The binder covered a surface of the target, a response regulator receiver protein from Pseudomonadota, made up of an accessible β-strand, the helices on either side and nearby loops.

Target sequence: MLVEDNHSDQVMVERALEDGKIACDLTILPNGQKALESLRDMLLSDSLPDLVLMDINMPVMDGKQTLQEIRADLELKHLPVVMLTTSNREKDVIESYRLGVNAYLTKPVLDSQFIKTIQQLENFWFELVVLPNKIK

Starting minibinder, 91 residues: MSLEEFVLREVERLLEEFPDGVEVEVDFEGYSVTSYAAPDEDENGPGYLLQILIRFIDVEDGPVVFFRVFLPSKSLIKKAIKHIVEIVDLQ

Backbone model:
Amino acid sequence: MLVEDNHSDQVMVERALEDGKIACDLTILPNGQKALESLRDMLLSDSLPDLVLMDINMPVMDGKQTLQEIRADLELKHLPVVMLTTSNREKDVIESYRLGVNAYLTKPVLDSQFIKTIQQLENFWFELVVLPNKIK
Amino acid sequence: MSLEEFVLREVERLLEEFPDGVEVEVDFEGYSVTSYAAPDEDENGPGYLLQILIRFIDVEDGPVVFFRVFLPSKSLIKKAIKHIVEIVDLQ
Repeated sequence: MLVEDNHSDQVMVERALEDGKIACDLTILPNGQKALESLRDMLLSDSLPDLVLMDINMPVMDGKQTLQEIRADLELKHLPVVMLTTSNREKDVIESYRLGVNAYLTKPVLDSQFIKTIQQLENFWFELVVLPNKIK
Repeated sequence: MSLEEFVLREVERLLEEFPDGVEVEVDFEGYSVTSYAAPDEDENGPGYLLQILIRFIDVEDGPVVFFRVFLPSKSLIKKAIKHIVEIVDLQ
């Protein structure tokens, strides 16, 4: 799942995953409110995502508020959440840490580095989190 | 010494010397590296909690790379650090 209001960044994530080595399904939501509604529907249909990529600065409900709601829900609190954002402020990093984020990454400036970062995140989560837990 | 080798050495030291868990910040070649590694448990059983924060000291408004992961085995730590450092290199 990608929670992102910026269309250019949505397109780059779509491209990165299409060109990646791992086949994955991508659901794109424009804000935290829509993301939470979708996650609750996915919970009812037993189709929760393996990873949530989320920006902090979004309209309606921002990424820190969205993360707080995810962690407060007993059925969603385990979801891996990665902040991928333009914010590098220490307070945003500390607050995301306190809310239980699994990773926090500054978006690279160059499009090619952004795409490679998304592909590397996919490989990281699949190899280290998804595969080991499914084998158990 | 590479950043990957430095971070791996710090994590291994923390696991041997401070198994109860401690956070340590060390400067290395223009990076600020904050590391935590300790035995822990999640819903699936015992394993290791790894937290790595890397910032760039010499870059104005520099990038941030932070990971907090639970690893079910010690053998996954080296792979995790390799991936984290590869992401740092893309910044």

All structures were computed, and every verdict on binding was a prediction from a modelled interface rather than a measurement.

At the start, the binder's fourth strand paired its backbone with target Asn102, Tyr104 and Thr106, while its second helix lay along the target helix bearing Gln120 and Phe124. Each step made substitutions in the parent sequence, meaning the best binder so far.

The first step was V64I, in the fourth strand, where valine rested against target Val93 and Tyr104. The substitution was predicted to leave affinity about as it was, and was not kept. Isoleucine leaned on target Asn88 instead but retained the backbone hydrogen bonds to Thr106, which may have mattered more than the side chain's exact fit.

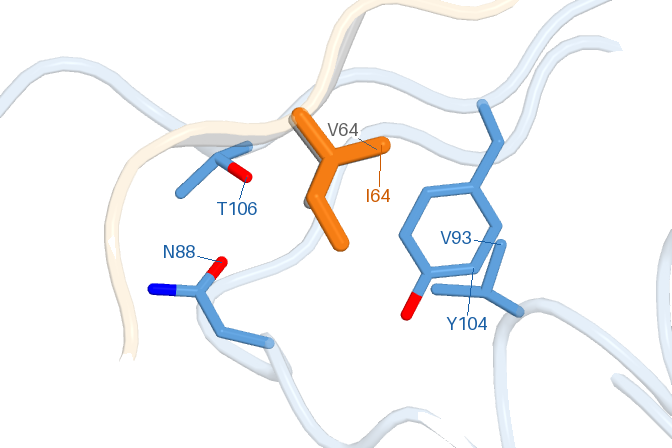
V64I is shown with the old side chain gray, the new one orange, and target Asn88, Val93, Tyr104 and Thr106 blue. In every panel, a dashed line is a polar contact in that particular model; the text follows the consensus of the predictions, so the two can differ.

P63G replaced a loop proline that only grazed target Thr106. In the predictions, this variant performed better than the parent sequence and took its place. Glycine made little contact itself, but binder Val64 and Gln91 gained contacts with target Thr106, while binder Phe67 lost target Trp125 and binder Glu86 lost its hydrogen bond to target Gln120. A more flexible loop may have let the adjoining strand settle.

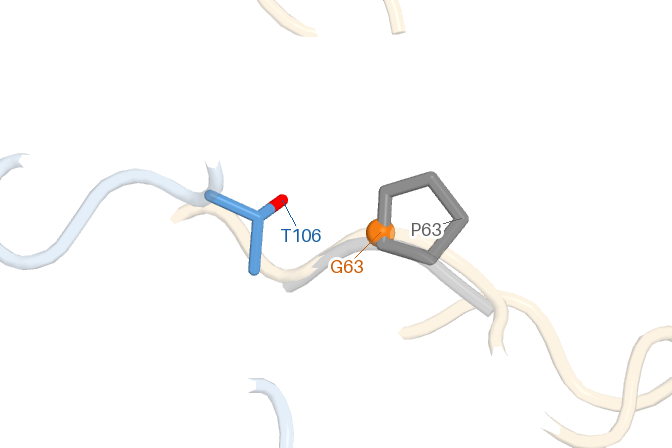
P63G is shown beside target Thr106.

G62K changed the neighbouring glycine, whose backbone hydrogen-bonded to target Asn88. The model indicated impaired binding, so glycine stayed. Lysine preserved that bond, but the contacts just gained with target Thr106 disappeared, as did packing between binder Val64 and target Tyr104. The loop probably favored a backbone shape that glycine adopts more easily.

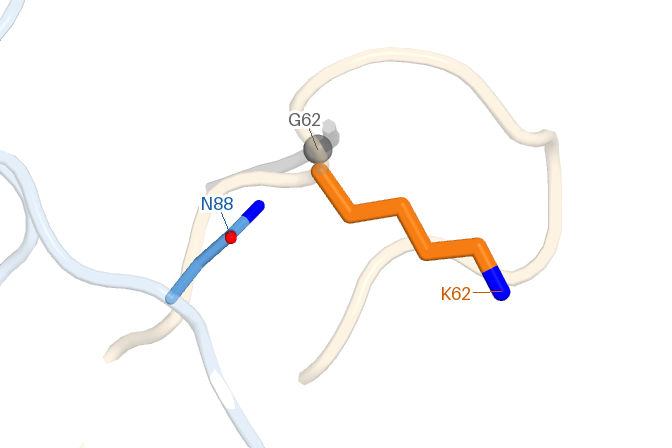
G62K is shown beside target Asn88.

Q91D altered the binder's C-terminal residue, which formed hydrogen bonds with target Thr106. The mutant was classed as likely to reduce predicted affinity and was dropped. Aspartate merely brushed target Thr106 and Pro108. Being shorter and lacking an amide donor, it presumably could not replace glutamine's bonds, and a new backbone bond from binder Leu90 to target Gln113 did not compensate.

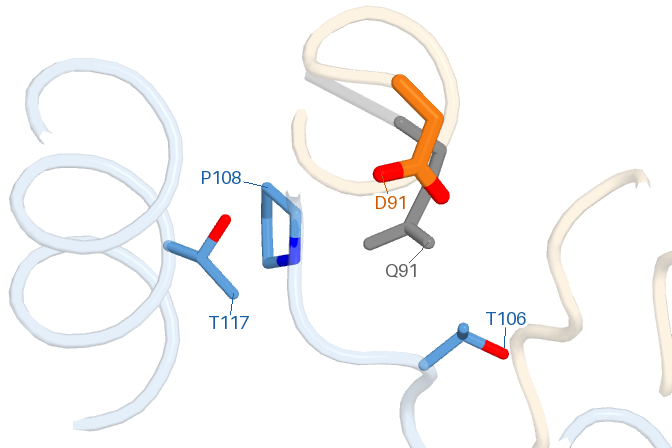
Q91D appears with target Thr106, Pro108 and Thr117.

L71F enlarged a fourth-strand residue that scarcely reached target Leu128. With it in place, the target was predicted to be engaged about as well as by the parent sequence, which stood. The ring packed against target Leu128, and nearby binder residues gained contacts with target Phe124 and Trp125. Losses, including that between binder Leu76 and target Leu128, may have cancelled the gains.

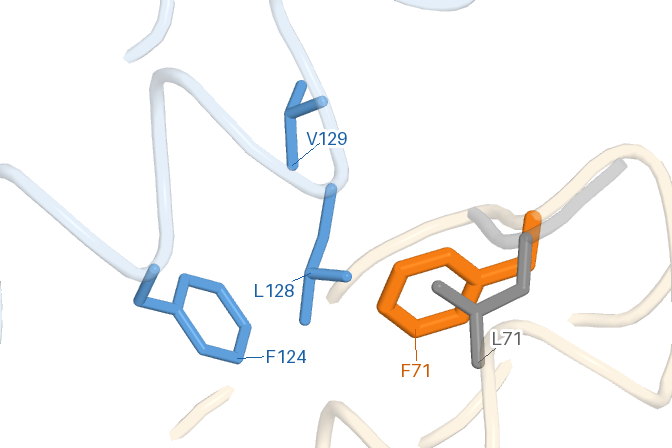
L71F appears with target Phe124, Leu128 and Val129.

The next step combined N44Q, R55P, F67M and L90E. Binder Asn44 had skimmed target Asn133, and binder Arg55 had bonded to the backbone of target Asn88. Binder Phe67 had sat among target Ala103, Leu105, Leu121 and Phe124, and binder Leu90 against target Lys116 and Thr117. The set greatly weakened predicted affinity and was discarded.

The glutamine packed against target Asn133, but the proline made no lasting contact, the methionine traded target Leu105 and Leu121 for Trp125, and the glutamate lost target Thr117. Proline within the third strand and removal of the aromatic ring were both plausible causes, though neither was isolated.

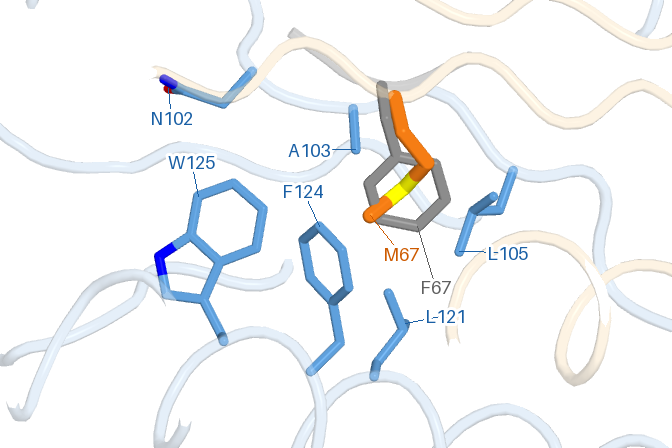
F67M is shown among target Ala103, Leu105, Leu121, Phe124 and Trp125.

F67D changed only that phenylalanine, with its contacts to target Ala103, Leu105, Leu121 and Phe124. The variant was computed to perform far worse than the parent sequence and was rejected. Of those partners, aspartate retained only Phe124, and neighbouring packing loosened too. A short, charged side chain probably left this hydrophobic patch unfilled while paying a price for burial.

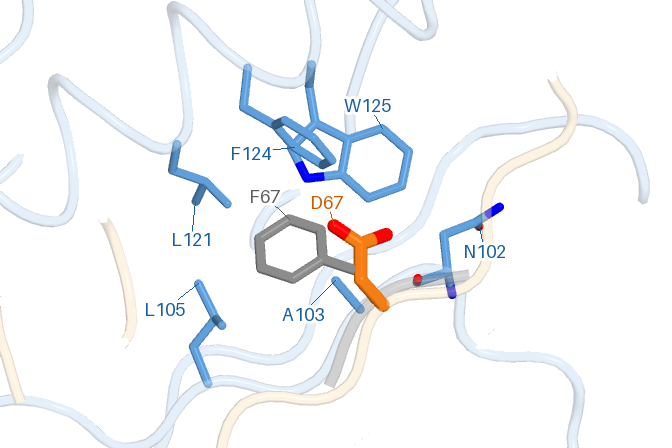
F67D is shown among target Ala103, Leu105, Leu121 and Phe124.

L53Y replaced a third-strand leucine in marginal contact with target Val93. Modelled binding was essentially unaltered, and leucine was retained. Tyrosine settled against target Val93, but binder Val64 lost its own packing there, suggesting that one contact had simply replaced another.

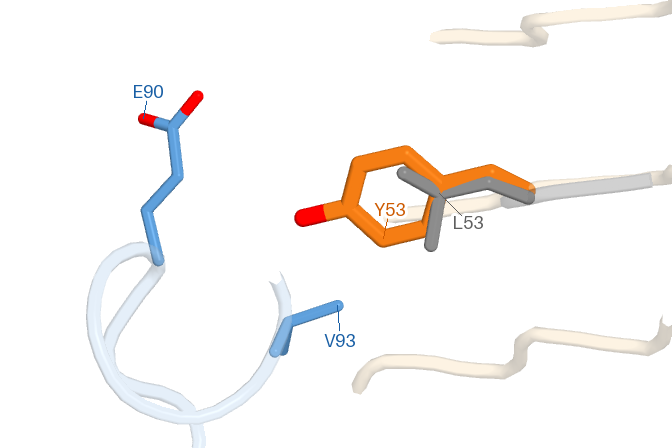
L53Y appears beside target Glu90 and Val93.

H83S shortened a second-helix residue that lay against target Asn123 and Phe124 and hydrogen-bonded to Glu127. The prediction classed it as affinity-neutral, and it was not adopted. Serine touched only target Phe124, which suggested that histidine's hydrogen bond brought little net benefit.

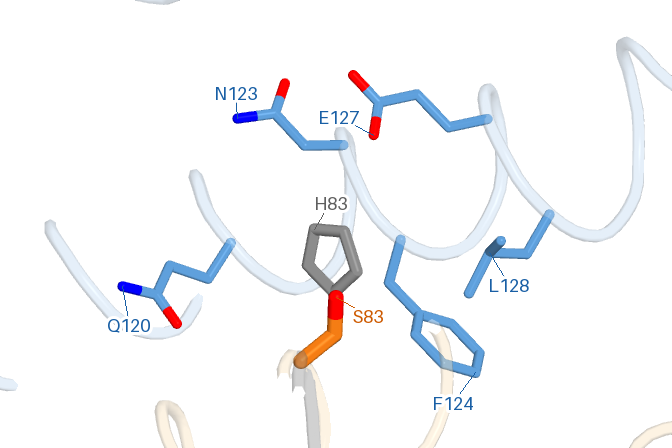
H83S appears with target Asn123, Phe124 and Glu127.

N44F put an aromatic ring at a loop position that had hardly touched target Asn133. With this substitution, modelled engagement roughly matched that of the parent sequence, so asparagine stayed. Phenylalanine lay against target Lys136, a contact perhaps too peripheral to add much.

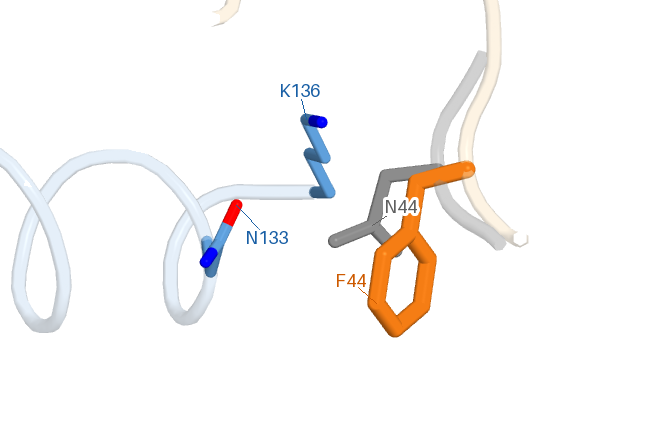
N44F is shown near target Asn133 and Lys136.

Q51E introduced a charge in the third strand, where glutamine made only faint contact with target Tyr97. It improved predicted affinity and was carried forward. Glutamate both packed against that tyrosine and hydrogen-bonded to it. A carboxylate is a good acceptor for a tyrosine hydroxyl, which likely explained the gain.

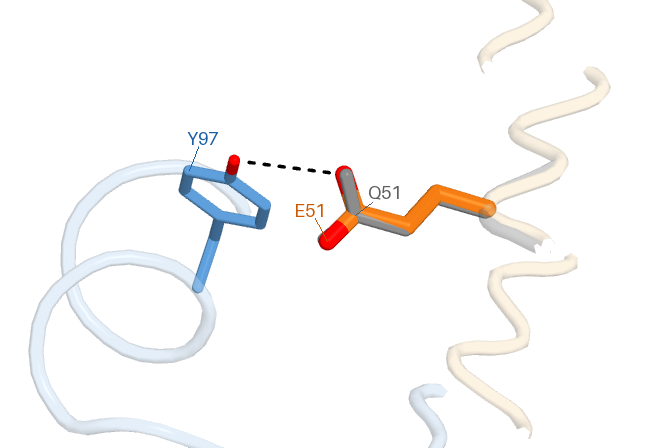
Q51E is shown beside target Tyr97.

I87Q changed a second-helix isoleucine that rested on target Leu105 and Gln120. The variant was predicted to perform worse than the parent sequence and was set aside. Glutamine still met target Leu105 and bonded to the backbone of Thr117, but binder His83 and Ile84 lost packing with target Asn123 and Phe124, respectively. A polar amide may have fitted poorly in this largely nonpolar seam.

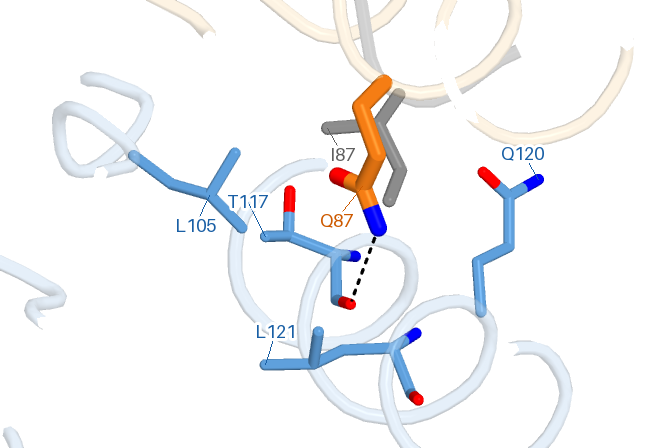
I87Q appears with target Leu105, Thr117, Gln120 and Leu121.

E10R, F56D, D61E and H83M came together. Binder Glu10, in the first helix, and Phe56, in the third strand, had no persistent target contact. Binder Asp61 grazed target Asn88 from a loop, and binder His83 met target Asn123, Phe124 and Glu127. The model indicated improved binding, and all four entered the parent sequence.

Contacts at the first three positions were unchanged. Methionine gave up the hydrogen bond to target Glu127 and extended its packing to Leu128, while binder Lys79 formed a salt bridge with target Glu127. That rearrangement was a plausible source of the gain, but no substitution could be credited alone.

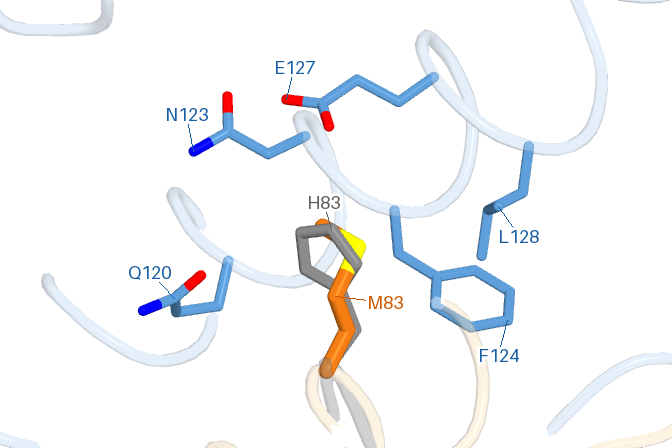
H83M is shown with target Asn123, Phe124, Glu127 and Leu128.

A80V added bulk in the second helix, where alanine only just reached target Phe124 and Leu128. Its computed classification was affinity-neutral, and alanine remained. Valine packed against both, but binder Leu76 lost target Leu128 and binder Asn44 lost a hydrogen bond to target Asn133, apparently an even exchange.

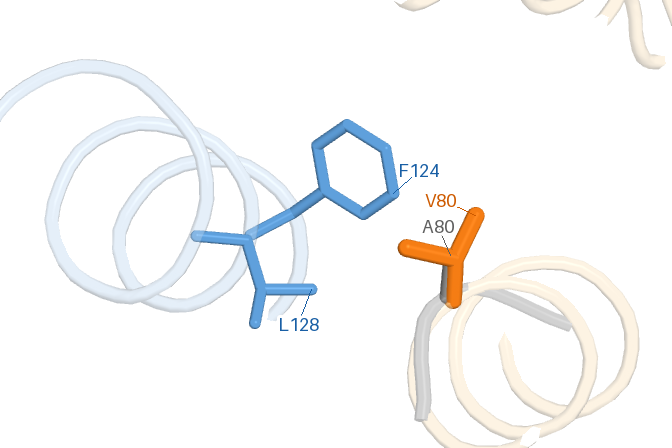
A80V is shown beside target Phe124 and Leu128.

I84K replaced a second-helix isoleucine that pressed against target Phe124. With lysine in place, the target was predicted to be engaged far worse than by the parent sequence, which was retained. Lysine hardly touched the ring, and binder Val64, Val69 and Leu90 also lost packing. A charge in this hydrophobic cluster probably disturbed the seating of both helix and strand.

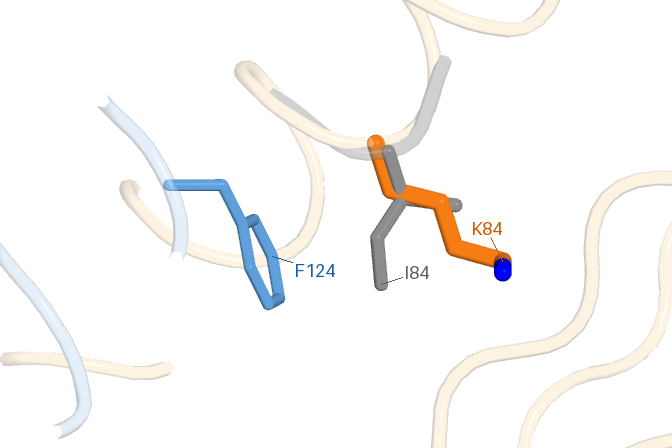
I84K appears beside target Phe124.

I87V trimmed the isoleucine that, in the current parent sequence, lay against target Gln120. It left predicted affinity about the same and was not kept. Valine packed against target Leu105 instead. Taken with I87Q, this suggested that nonpolar character mattered more here than exact size.

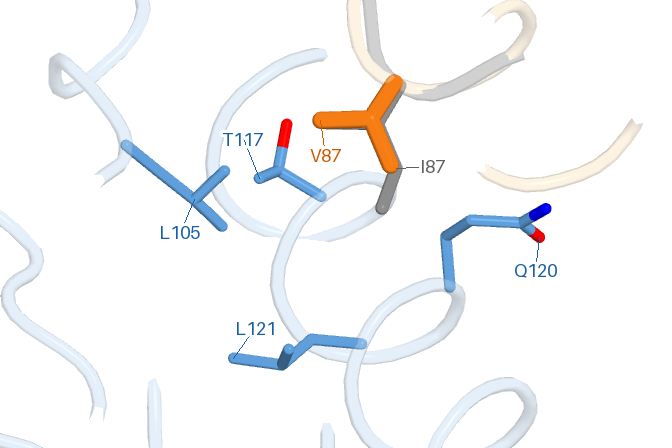
I87V appears with target Leu105, Thr117, Gln120 and Leu121.

Another step joined N44D to three reversions, E61D, G63P and M83H. Binder Asn44 had hydrogen-bonded to target Asn133, and binder Glu61 and Gly63 had brushed target Asn88 and Thr106, respectively. Binder Met83 had covered target Asn123, Phe124 and Leu128. In the model, the variant performed worse than the parent sequence, and it was dropped.

Binder Asp44 had no stable contact, although Asp61 and Pro63 gained packing. Histidine exchanged target Leu128 for hydrogen bonds to Gln120 and Glu127, and binder Gly62 lost its bond to target Asn88. Undoing earlier substitutions could have explained the decline, but their effects were not separable from that of N44D.

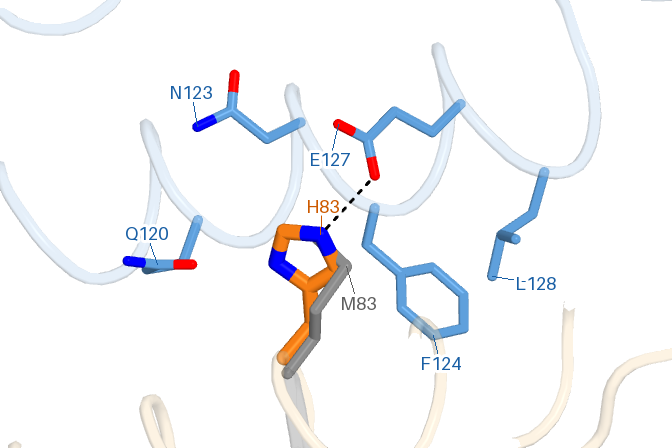
M83H is shown with target Gln120, Asn123, Phe124, Glu127 and Leu128.

L90Q placed a polar residue near the end of the second helix, where leucine lay across target Lys116 and Thr117. The model returned essentially unaltered binding, and leucine stayed. Glutamine held only target Lys116, implying that the Thr117 contact contributed little.

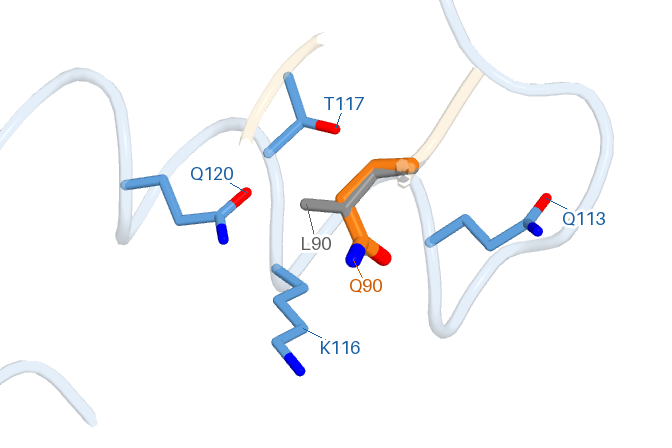
L90Q appears with target Gln113, Lys116, Thr117 and Gln120.

L90M exchanged the same leucine, still against target Lys116 and Thr117, for a more flexible nonpolar residue. The mutant was predicted to be affinity-neutral and was not adopted. Methionine kept both contacts and added target Gln120, so this position seemed insensitive to modest changes in packing.

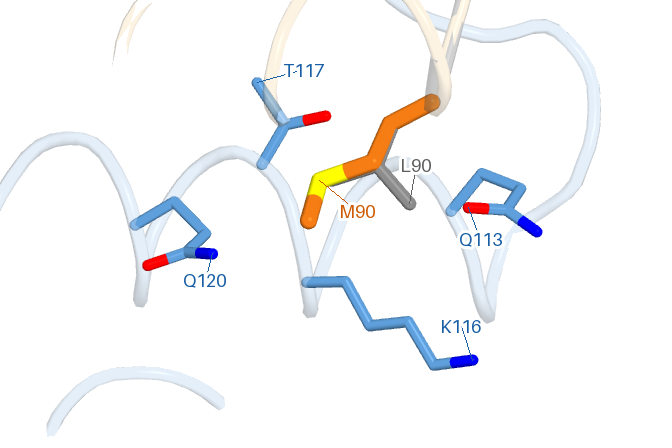
L90M appears with target Gln113, Lys116, Thr117 and Gln120.

The best design carried E10R, Q51E, F56D, D61E, P63G and H83M. It was predicted to bind far better than the starting design, and its interface was modelled with confidence.

Final sequence: MSLEEFVLRRVERLLEEFPDGVEVEVDFEGYSVTSYAAPDEDENGPGYLLEILIRDIDVEEGGVVFFRVFLPSKSLIKKAIKMIVEIVDLQ

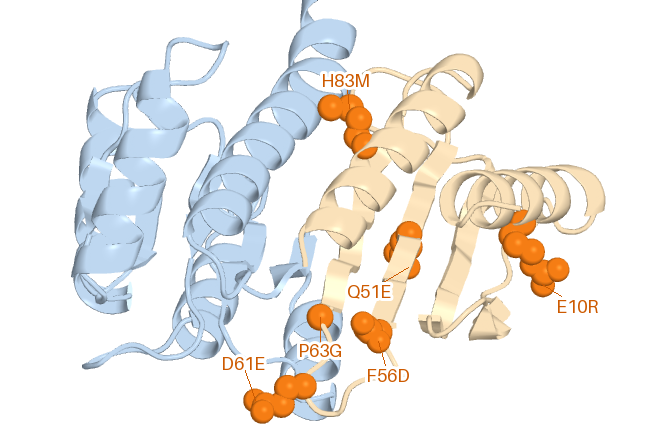
The whole final complex is shown with the target pale blue, the binder pale orange and the side chains that differ from the start as orange spheres.

Overall, the predictions favored a binder that paired a strand, through positions 64, 66 and 68, with target Thr106, Tyr104 and Asn102, and covered the patch around target Leu105 and Phe124 with hydrophobic side chains. On the binder, that meant phenylalanine at 67, isoleucine at 84, and isoleucine or valine at 87. Around this core, they favored glycines at binder positions 62 and 63, glutamate at 51 facing target Tyr97, and glutamine at 91 reaching target Thr106. Binder Met83, accompanied by a salt bridge from binder Lys79 to target Glu127, was supported only as part of a group.

The predictions disfavored aspartate at binder position 67 and lysine at 84 most strongly among single substitutions, arguing against charge in the core. They also went against glutamine at 87, lysine at 62 and aspartate at 91. Extra bulk at binder positions 44, 53, 64, 71 and 80, or glutamine or methionine at 90, was tolerated but brought no predicted gain.